Mutations in an antibody Fv against an HTH marR-type domain-containing protein

The target was an HTH marR-type domain-containing protein from Actinomycetes.

Target sequence: MSHPRKNLDTLIHSPVRFSLMAALQNLEDVDFRFLAELLEVSDSTLSQSLTALSDAGLITIRKEPAGRRVRTWVGLTTEGKDAFARHLATLRAILDAGQETTPSAEPPERTTP

Starting Fv, with VH and VL each numbered sequentially: VH: QVQLQESGPGLVKPSETLSLTCTVSGFSISIPIWHWVRQAPGKGLEWLGVILLNLRPVYNTPFTSRLTISVDTSKNQFSLKLSSVTAADTAVYYCARNKNGYLDHWGQGTLVTVSS VL: EIVLTQSPDFQSVTPKEKVTITCRASQSVDDDVHWYQQKPDQSPKLLIKHTSTLESGIPSRFSGSGSGTDFTLTINSLEAEDAATYYCQQSDKFLITFGQGTKLEIK

Here is the predicted structure of the unmutated complex.
């Protein structure tokens, strides 16, 4: 049995792309500028990340006229939602593999704030 | 359907702290972005501040020393505390959801009167 | 800080007339201006988002236009129920600014 880290989605597992997928999970139709401001990334960084995710079929990109501008809308595909859910499950499996279960007679030692 | 409801005391004494809670239903508070706005009687809308998930809140400049906005994800609520209140803080207080830069859902508003 | 200035502050209007309300930004806000209607003792209600897109359920007599610094809300055939105060709004990195409001009354 392989270590669960080997199931991480390397496309999703980057700081920007992971944050992007997380933001889109709870939003249906998100404006490009709003997303860049939310994630605190440059337009070029966001555009590159969106292209990578779109090429993999994980997001939709829809462009509409907005007067003299073009407004770009971004959303998750069904495949994107499923891929992100699997990536989260993989992260949980990695956490579980790093922990030991103490026998029932003795509680685990954990320090939390 | 997203619904927002403000709650808290309607009367607060001068120099004390105004404390309000916005309860969100029909949507998780974890995302998106949540605002507080107020309106003094007969006046226009005044933006107070915003909370951005796990980021620090952002406050309108006149309120930075007195305003605290916080979130309780376990209760699907976010809260406002405004310290050292005066009669000028008498207003209807609204919570609202930000979507793509606009406020698409508002609470019904709650009047807070600052009086002795 | 971006300042939004609405004009007029107040207008008394007759039903069926065309009404125009303006909103001027102190610096360019692209097309990121939104409009709200507020009736007495009610919460504000979103009418128009991103300059010209009607919110779902808003009558087609409402329209918006503009870009950059100059924006307009138009009511093409005023109805009695449109008596309200109207606000424009913008955001810049989640900092929100409202115009001072325009009150419409039925003559």

All structures and outcomes here were computed predictions, and none was confirmed by experiment.

Trial 1. The VH I31W variant of the binder was predicted to keep about the same affinity. In CDR-H1, Ile31 had rested against Asn26 in a target loop, and the larger tryptophan reached the neighbouring Leu27 as well. That extra hydrophobic contact brought no clear benefit, so the starting design remained the parent sequence.

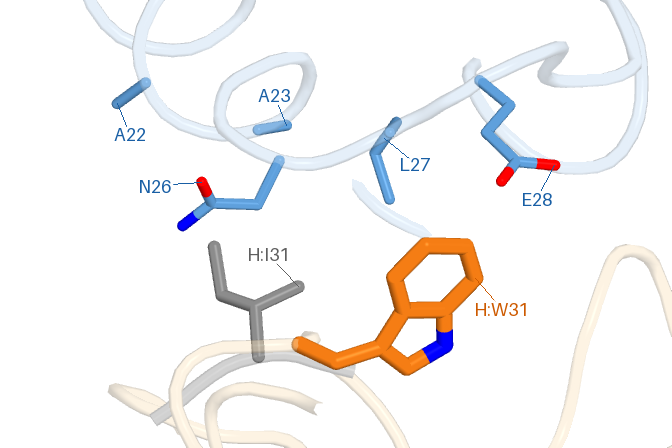
VH I31W near target Ala22, Ala23, Asn26, Leu27 and Glu28, with the old side chain in gray, the new one in orange and target residues in blue. The close-ups each come from a single predicted structure, whose polar contacts are dashed; the text goes by what most predictions agree on, which may be fewer bonds.

Trial 2. The VL D32A/F94W variant, built from the parent sequence, was predicted to be a far weaker binder. Asp32 in CDR-L1 had formed salt bridges with target Arg33 and Arg71, while Phe94 in CDR-L3 had lain against target Phe34, Glu37 and Leu38. The variant could not be placed reliably and was dropped. Lost charge pairing or crowding by tryptophan could each have been responsible.

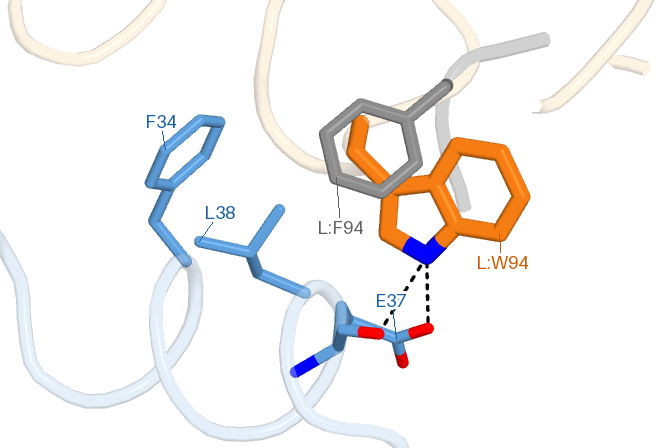
VL F94W with target Phe34, Glu37 and Leu38.

Trial 3. VH S30G/VL K93G led to a predicted loss of affinity and was not kept. Ser30 in CDR-H1 had made no lasting target contact, whereas Lys93 in CDR-L3 had leaned on target Glu37. The variant's binding geometry was uncertain. Glycine removes a side chain and loosens the backbone, so either loop may have suffered.

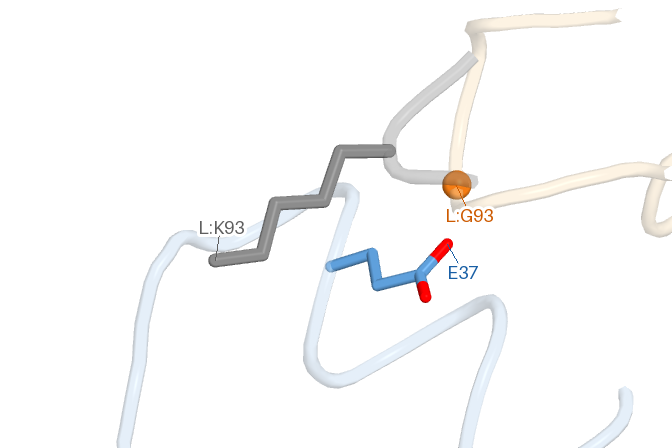
VL K93G beside target Glu37, with the variant laid onto the pose of the parent sequence.

Trial 4. For VH I33F, predicted binding deteriorated sharply relative to the parent sequence, which was retained. Ile33 in CDR-H1 had sat against Phe34 and Leu38 on a target helix, but the variant yielded no dependable complex. Phenylalanine is also hydrophobic, so the likelier problem was the size and shape of its ring.

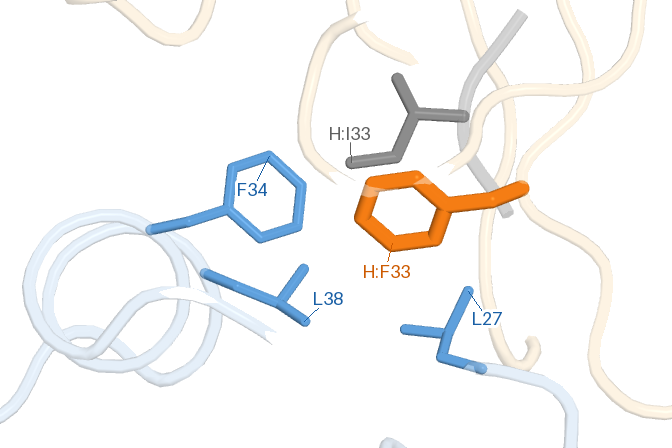
VH I33F with target Leu27, Phe34 and Leu38.

Trial 5. With VL D32N/K93G applied, binding was expected to be greatly reduced, and the pair was discarded. No trustworthy pose emerged. Asparagine resembles aspartate in shape but lacks the charge that had paired with target Arg33 and Arg71, and glycine removed the side chain that had met target Glu37. Together with trial 2, this suggested a need for the acid at VL position 32, although that residue was never changed alone.

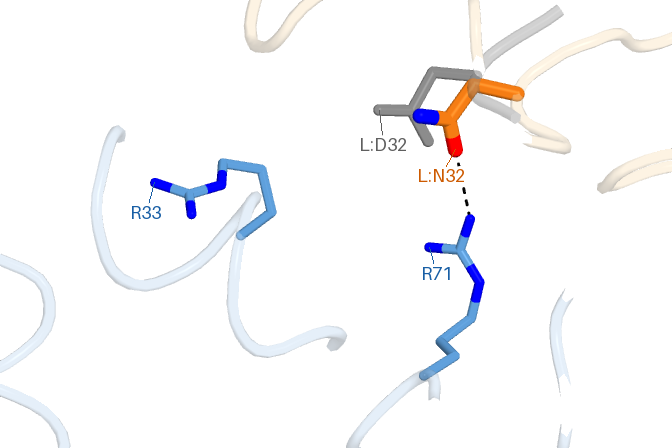
VL D32N with target Arg33 and Arg71.

Trial 6. The VH I33W variant was predicted to lose much of its affinity and was set aside. Where isoleucine had fitted against target Phe34 and Leu38, tryptophan left the whole binding arrangement in doubt. As in trial 4, a bulky aromatic group seemed hard to accommodate beside this helix.

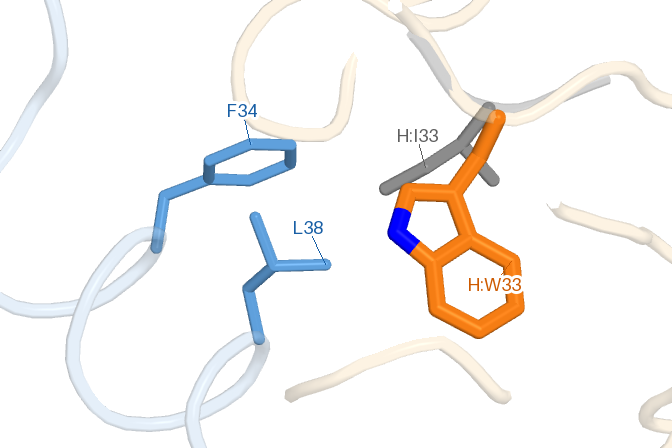
VH I33W near target Phe34 and Leu38, with the variant superimposed on the pose of the parent sequence.

Trial 7. The VH K99L variant was modelled as the stronger binder and became the parent sequence. Lys99 in CDR-H3 had only grazed target Asp29 and Phe34, whereas leucine settled against target Leu27 and Phe34. A nonpolar side chain plausibly suited these greasy neighbours better. VH Phe27 also gained contact with target Leu27, and VL Asp92 no longer lay close to the like charge of target Glu37, so some of the benefit may have been indirect.

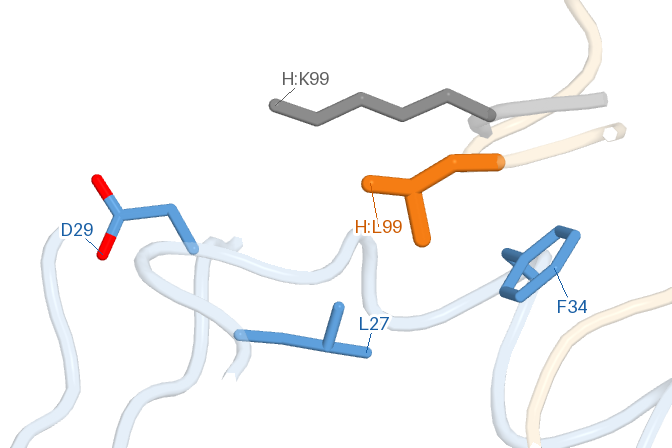
VH K99L with target Leu27, Asp29 and Phe34.

Trial 8. VH I31W/L55G produced a predicted gain in affinity, and both mutations were carried forward. In this background Ile31 had merely brushed target Ala22 and Ala23. Tryptophan covered both and reached target Leu38, though VH Leu99 lost its packing against target Phe34. Position 55 in CDR-H2 had no persistent target contact before or after. The broad ring looked well matched to these nonpolar helical residues, but I31W alone had been neutral in trial 1, so the gain may have depended on L55G or on the earlier K99L.

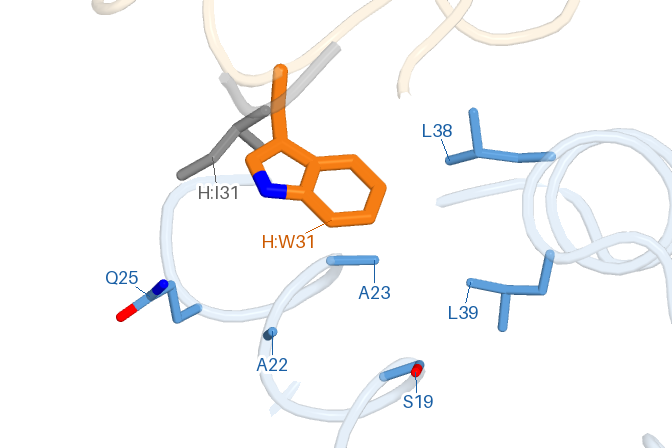
VH I31W with target Ser19, Ala22, Ala23, Gln25, Leu38 and Leu39.

Trial 9. For VH L53F, computed binding deteriorated relative to the parent sequence. Both leucine and phenylalanine at this CDR-H2 position lay against target Leu38, so the contacts did not explain the loss. Leucine was kept.

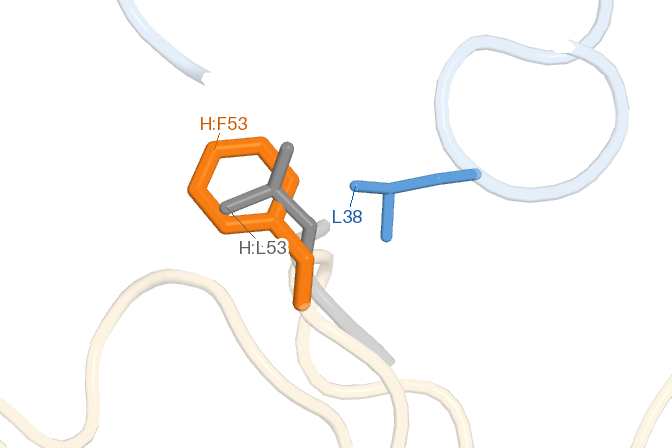
VH L53F beside target Leu38.

Trial 10. With VH I33L/VL K93V applied, predicted binding was reduced, and neither mutation was kept. VH Leu33 preserved the contact with target Leu38, VL Val93 preserved that with target Glu37, and each added target Phe34. However, VL Phe94 came away from target Phe34 and Glu37. VL Asp31 exchanged its salt bridge to target Arg69 for contact with target Ala66, while VL Asp92 gained a bridge to target Arg33. The new packing may have come at the expense of VL Phe94, but neither mutation could be singled out.

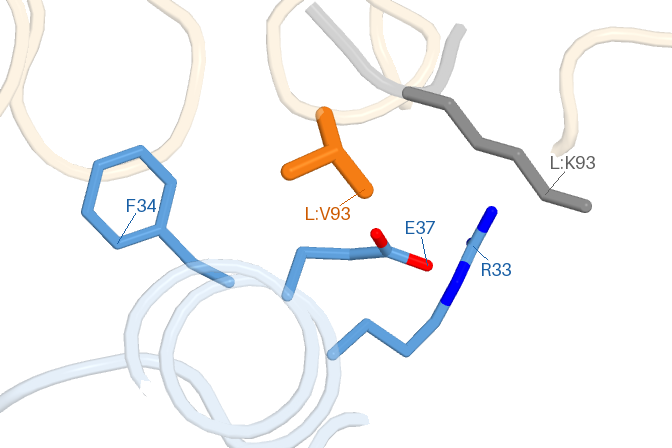
VL K93V near target Arg33, Phe34 and Glu37, with the old binder laid onto the new pose.

Trial 11. The VH G101Y variant was predicted to gain affinity and became the parent sequence. Gly101 in CDR-H3 had scarcely reached target Phe34. Tyrosine lay against target Arg33 and Phe34, formed hydrogen bonds to their backbone, and also hydrogen-bonded to target Glu37. It probably helped by filling space along the helix with a residue capable of both packing and polar bonding. Elsewhere, VH Trp31 gained target Leu39, VH Asn100 stopped packing against target Asp31, and VL Asp31 traded its bridge to target Arg69 for contact with target Ala66.

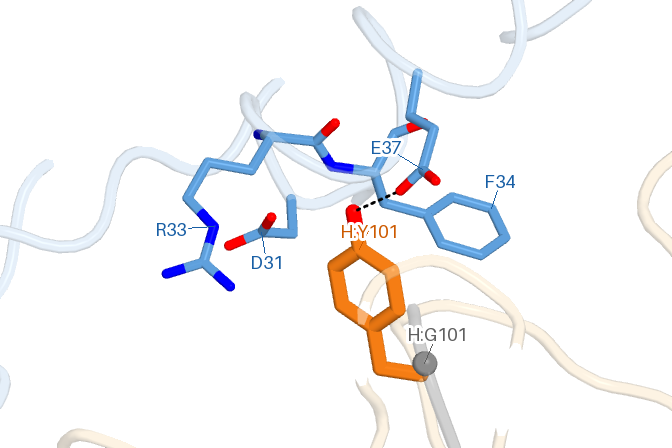
VH G101Y with target Asp31, Arg33, Phe34 and Glu37.

Trial 12. The VL K93R variant was predicted to bind neither more strongly nor more weakly than the parent sequence. Arginine rested on target Glu37 just as lysine had. Both are long and positively charged, and they appeared interchangeable beside this acid, so lysine stayed.

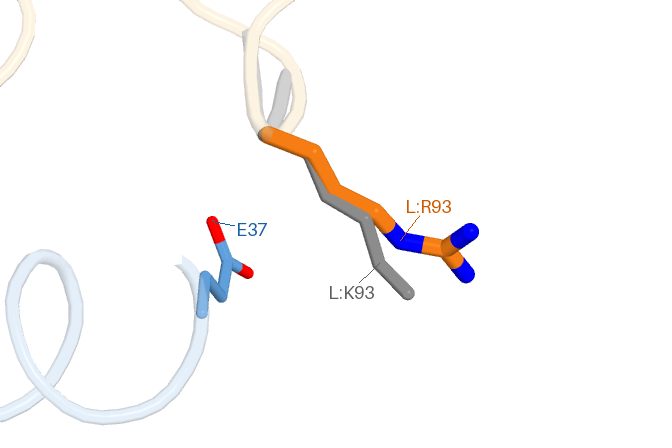
VL K93R beside target Glu37.

Trial 13. VH L99K left predicted affinity roughly level. This reversal of trial 7 replaced leucine's packing against target Leu27 and Phe34 with glancing contacts to those residues and target Asp29. VH Phe27 also lost target Leu27. Leucine's advantage therefore seemed to depend on context, perhaps mattering less once VH Trp31 and Tyr101 supported the interface. The parent sequence kept Leu99.

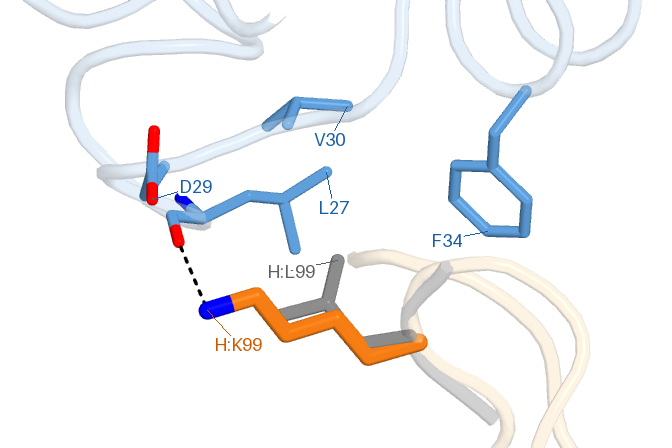
VH L99K with target Leu27, Asp29, Val30 and Phe34.

Trial 14. For VH F27D, modelled binding deteriorated, and the parent sequence stood. Phe27 in CDR-H1 had covered target Asn26 and Leu27, but aspartate only skimmed Asn26. VH Pro32 lost target Phe34, although VH Ile33 gained target Leu38. A short, charged side chain was probably a poor substitute for a ring against this partly nonpolar loop.

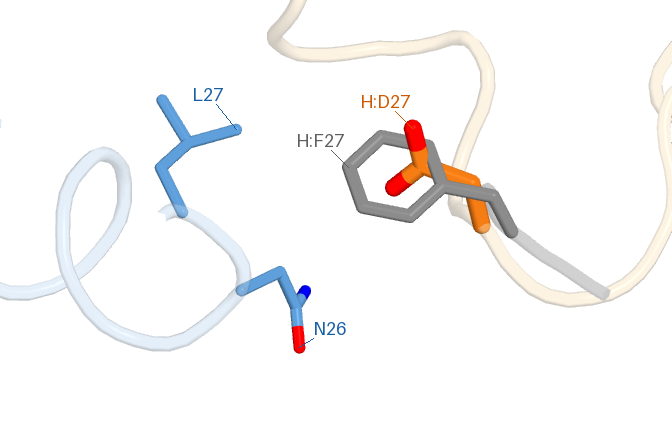
VH F27D with target Asn26 and Leu27.

Trial 15. With VH F27Y applied, binding was expected to be maintained. Tyrosine exchanged phenylalanine's packing against target Asn26 and Leu27 for a hydrogen bond to the Asn26 backbone. VH Asn100 regained its packing against target Asp31, and VL Asp31 lost target Ala66. These changes apparently balanced, and phenylalanine was retained.

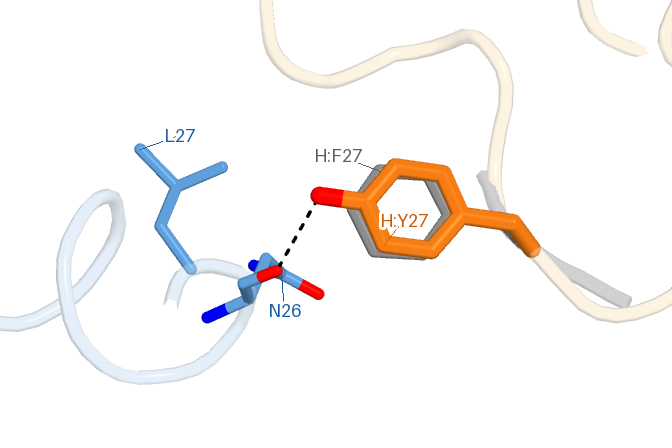
VH F27Y with target Asn26 and Leu27.

Trial 16. The VH F27Y/I33Y variant was predicted to lose affinity and was not adopted. Tyr27 kept the packing against target Asn26 and Leu27 and added a hydrogen bond to the Asn26 backbone. Where Ile33 had made only light contact with target Phe34 and Leu38, Tyr33 pressed on both and hydrogen-bonded to the Leu38 backbone, but VL Phe94 lost target Phe34. Because F27Y alone had been neutral, I33Y was the likelier cause. As in trial 10, closer contact at VH position 33 coincided with a loss at VL Phe94.

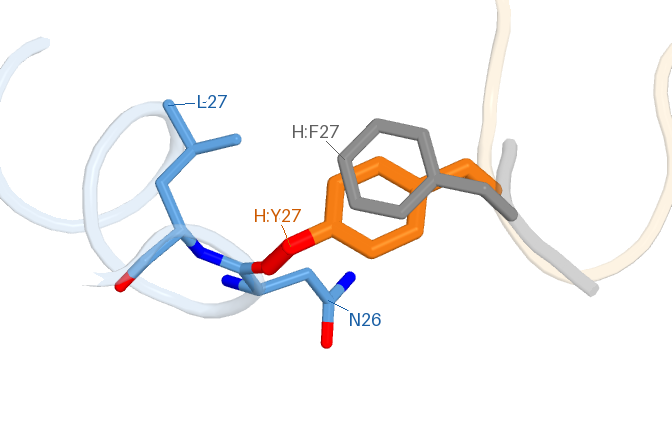
The VH F27Y mutation of this pair, with target Asn26 and Leu27.

The best design overall came from trial 11. It carried VH I31W/L55G/K99L/G101Y with VL unchanged, had a confidently modelled interface, and was predicted to bind far better than the start.

Its sequence was: VH: QVQLQESGPGLVKPSETLSLTCTVSGFSISWPIWHWVRQAPGKGLEWLGVILLNGRPVYNTPFTSRLTISVDTSKNQFSLKLSSVTAADTAVYYCARNLNYYLDHWGQGTLVTVSS VL: EIVLTQSPDFQSVTPKEKVTITCRASQSVDDDVHWYQQKPDQSPKLLIKHTSTLESGIPSRFSGSGSGTDFTLTINSLEAEDAATYYCQQSDKFLITFGQGTKLEIK

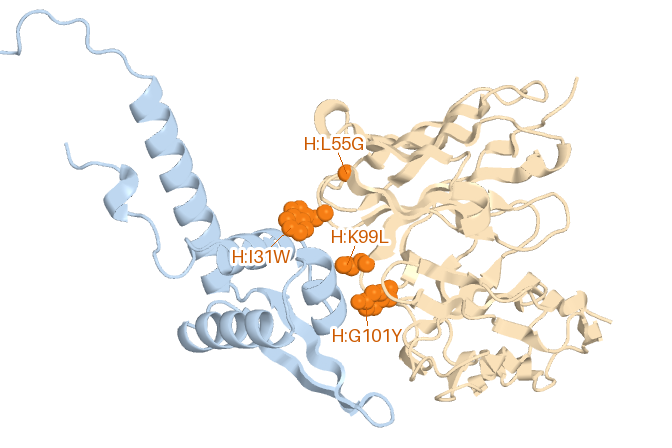
The whole final complex, with the target in pale blue, the binder in pale orange and the side chains that differ from the start as orange spheres.

The predictions favored a binder that covered the target's nonpolar surface around Leu27, Phe34 and Leu38 while satisfying nearby polar groups. Tyrosine at VH position 101 did both, meeting target Arg33, Phe34 and Glu37. Tryptophan at VH position 31 spanned target Ala22, Ala23, Leu38 and Leu39, although its gain appeared only alongside VH L55G. VH position 27 accepted phenylalanine or tyrosine, position 53 preferred leucine to phenylalanine, and leucine at position 99 helped in one background but was dispensable in another. VH Pro32 against target Phe34, and VH Asn100 bonded to the backbone of target Asp29 and Asp31, were never varied.

In VL, the favored arrangement placed Asp32 against target Arg33 and Arg71, a long basic residue at position 93 beside target Glu37, and Phe94 against target Phe34 and Glu37. The evidence against replacing these with other chemistry came only from paired mutations. VL Asp31 and His50 also met target Arg71 but went untested. The predictions disfavored aromatic rings in place of VH Ile33, aspartate at VH position 27, and variants that neutralized VL Asp32 or shortened VL Lys93.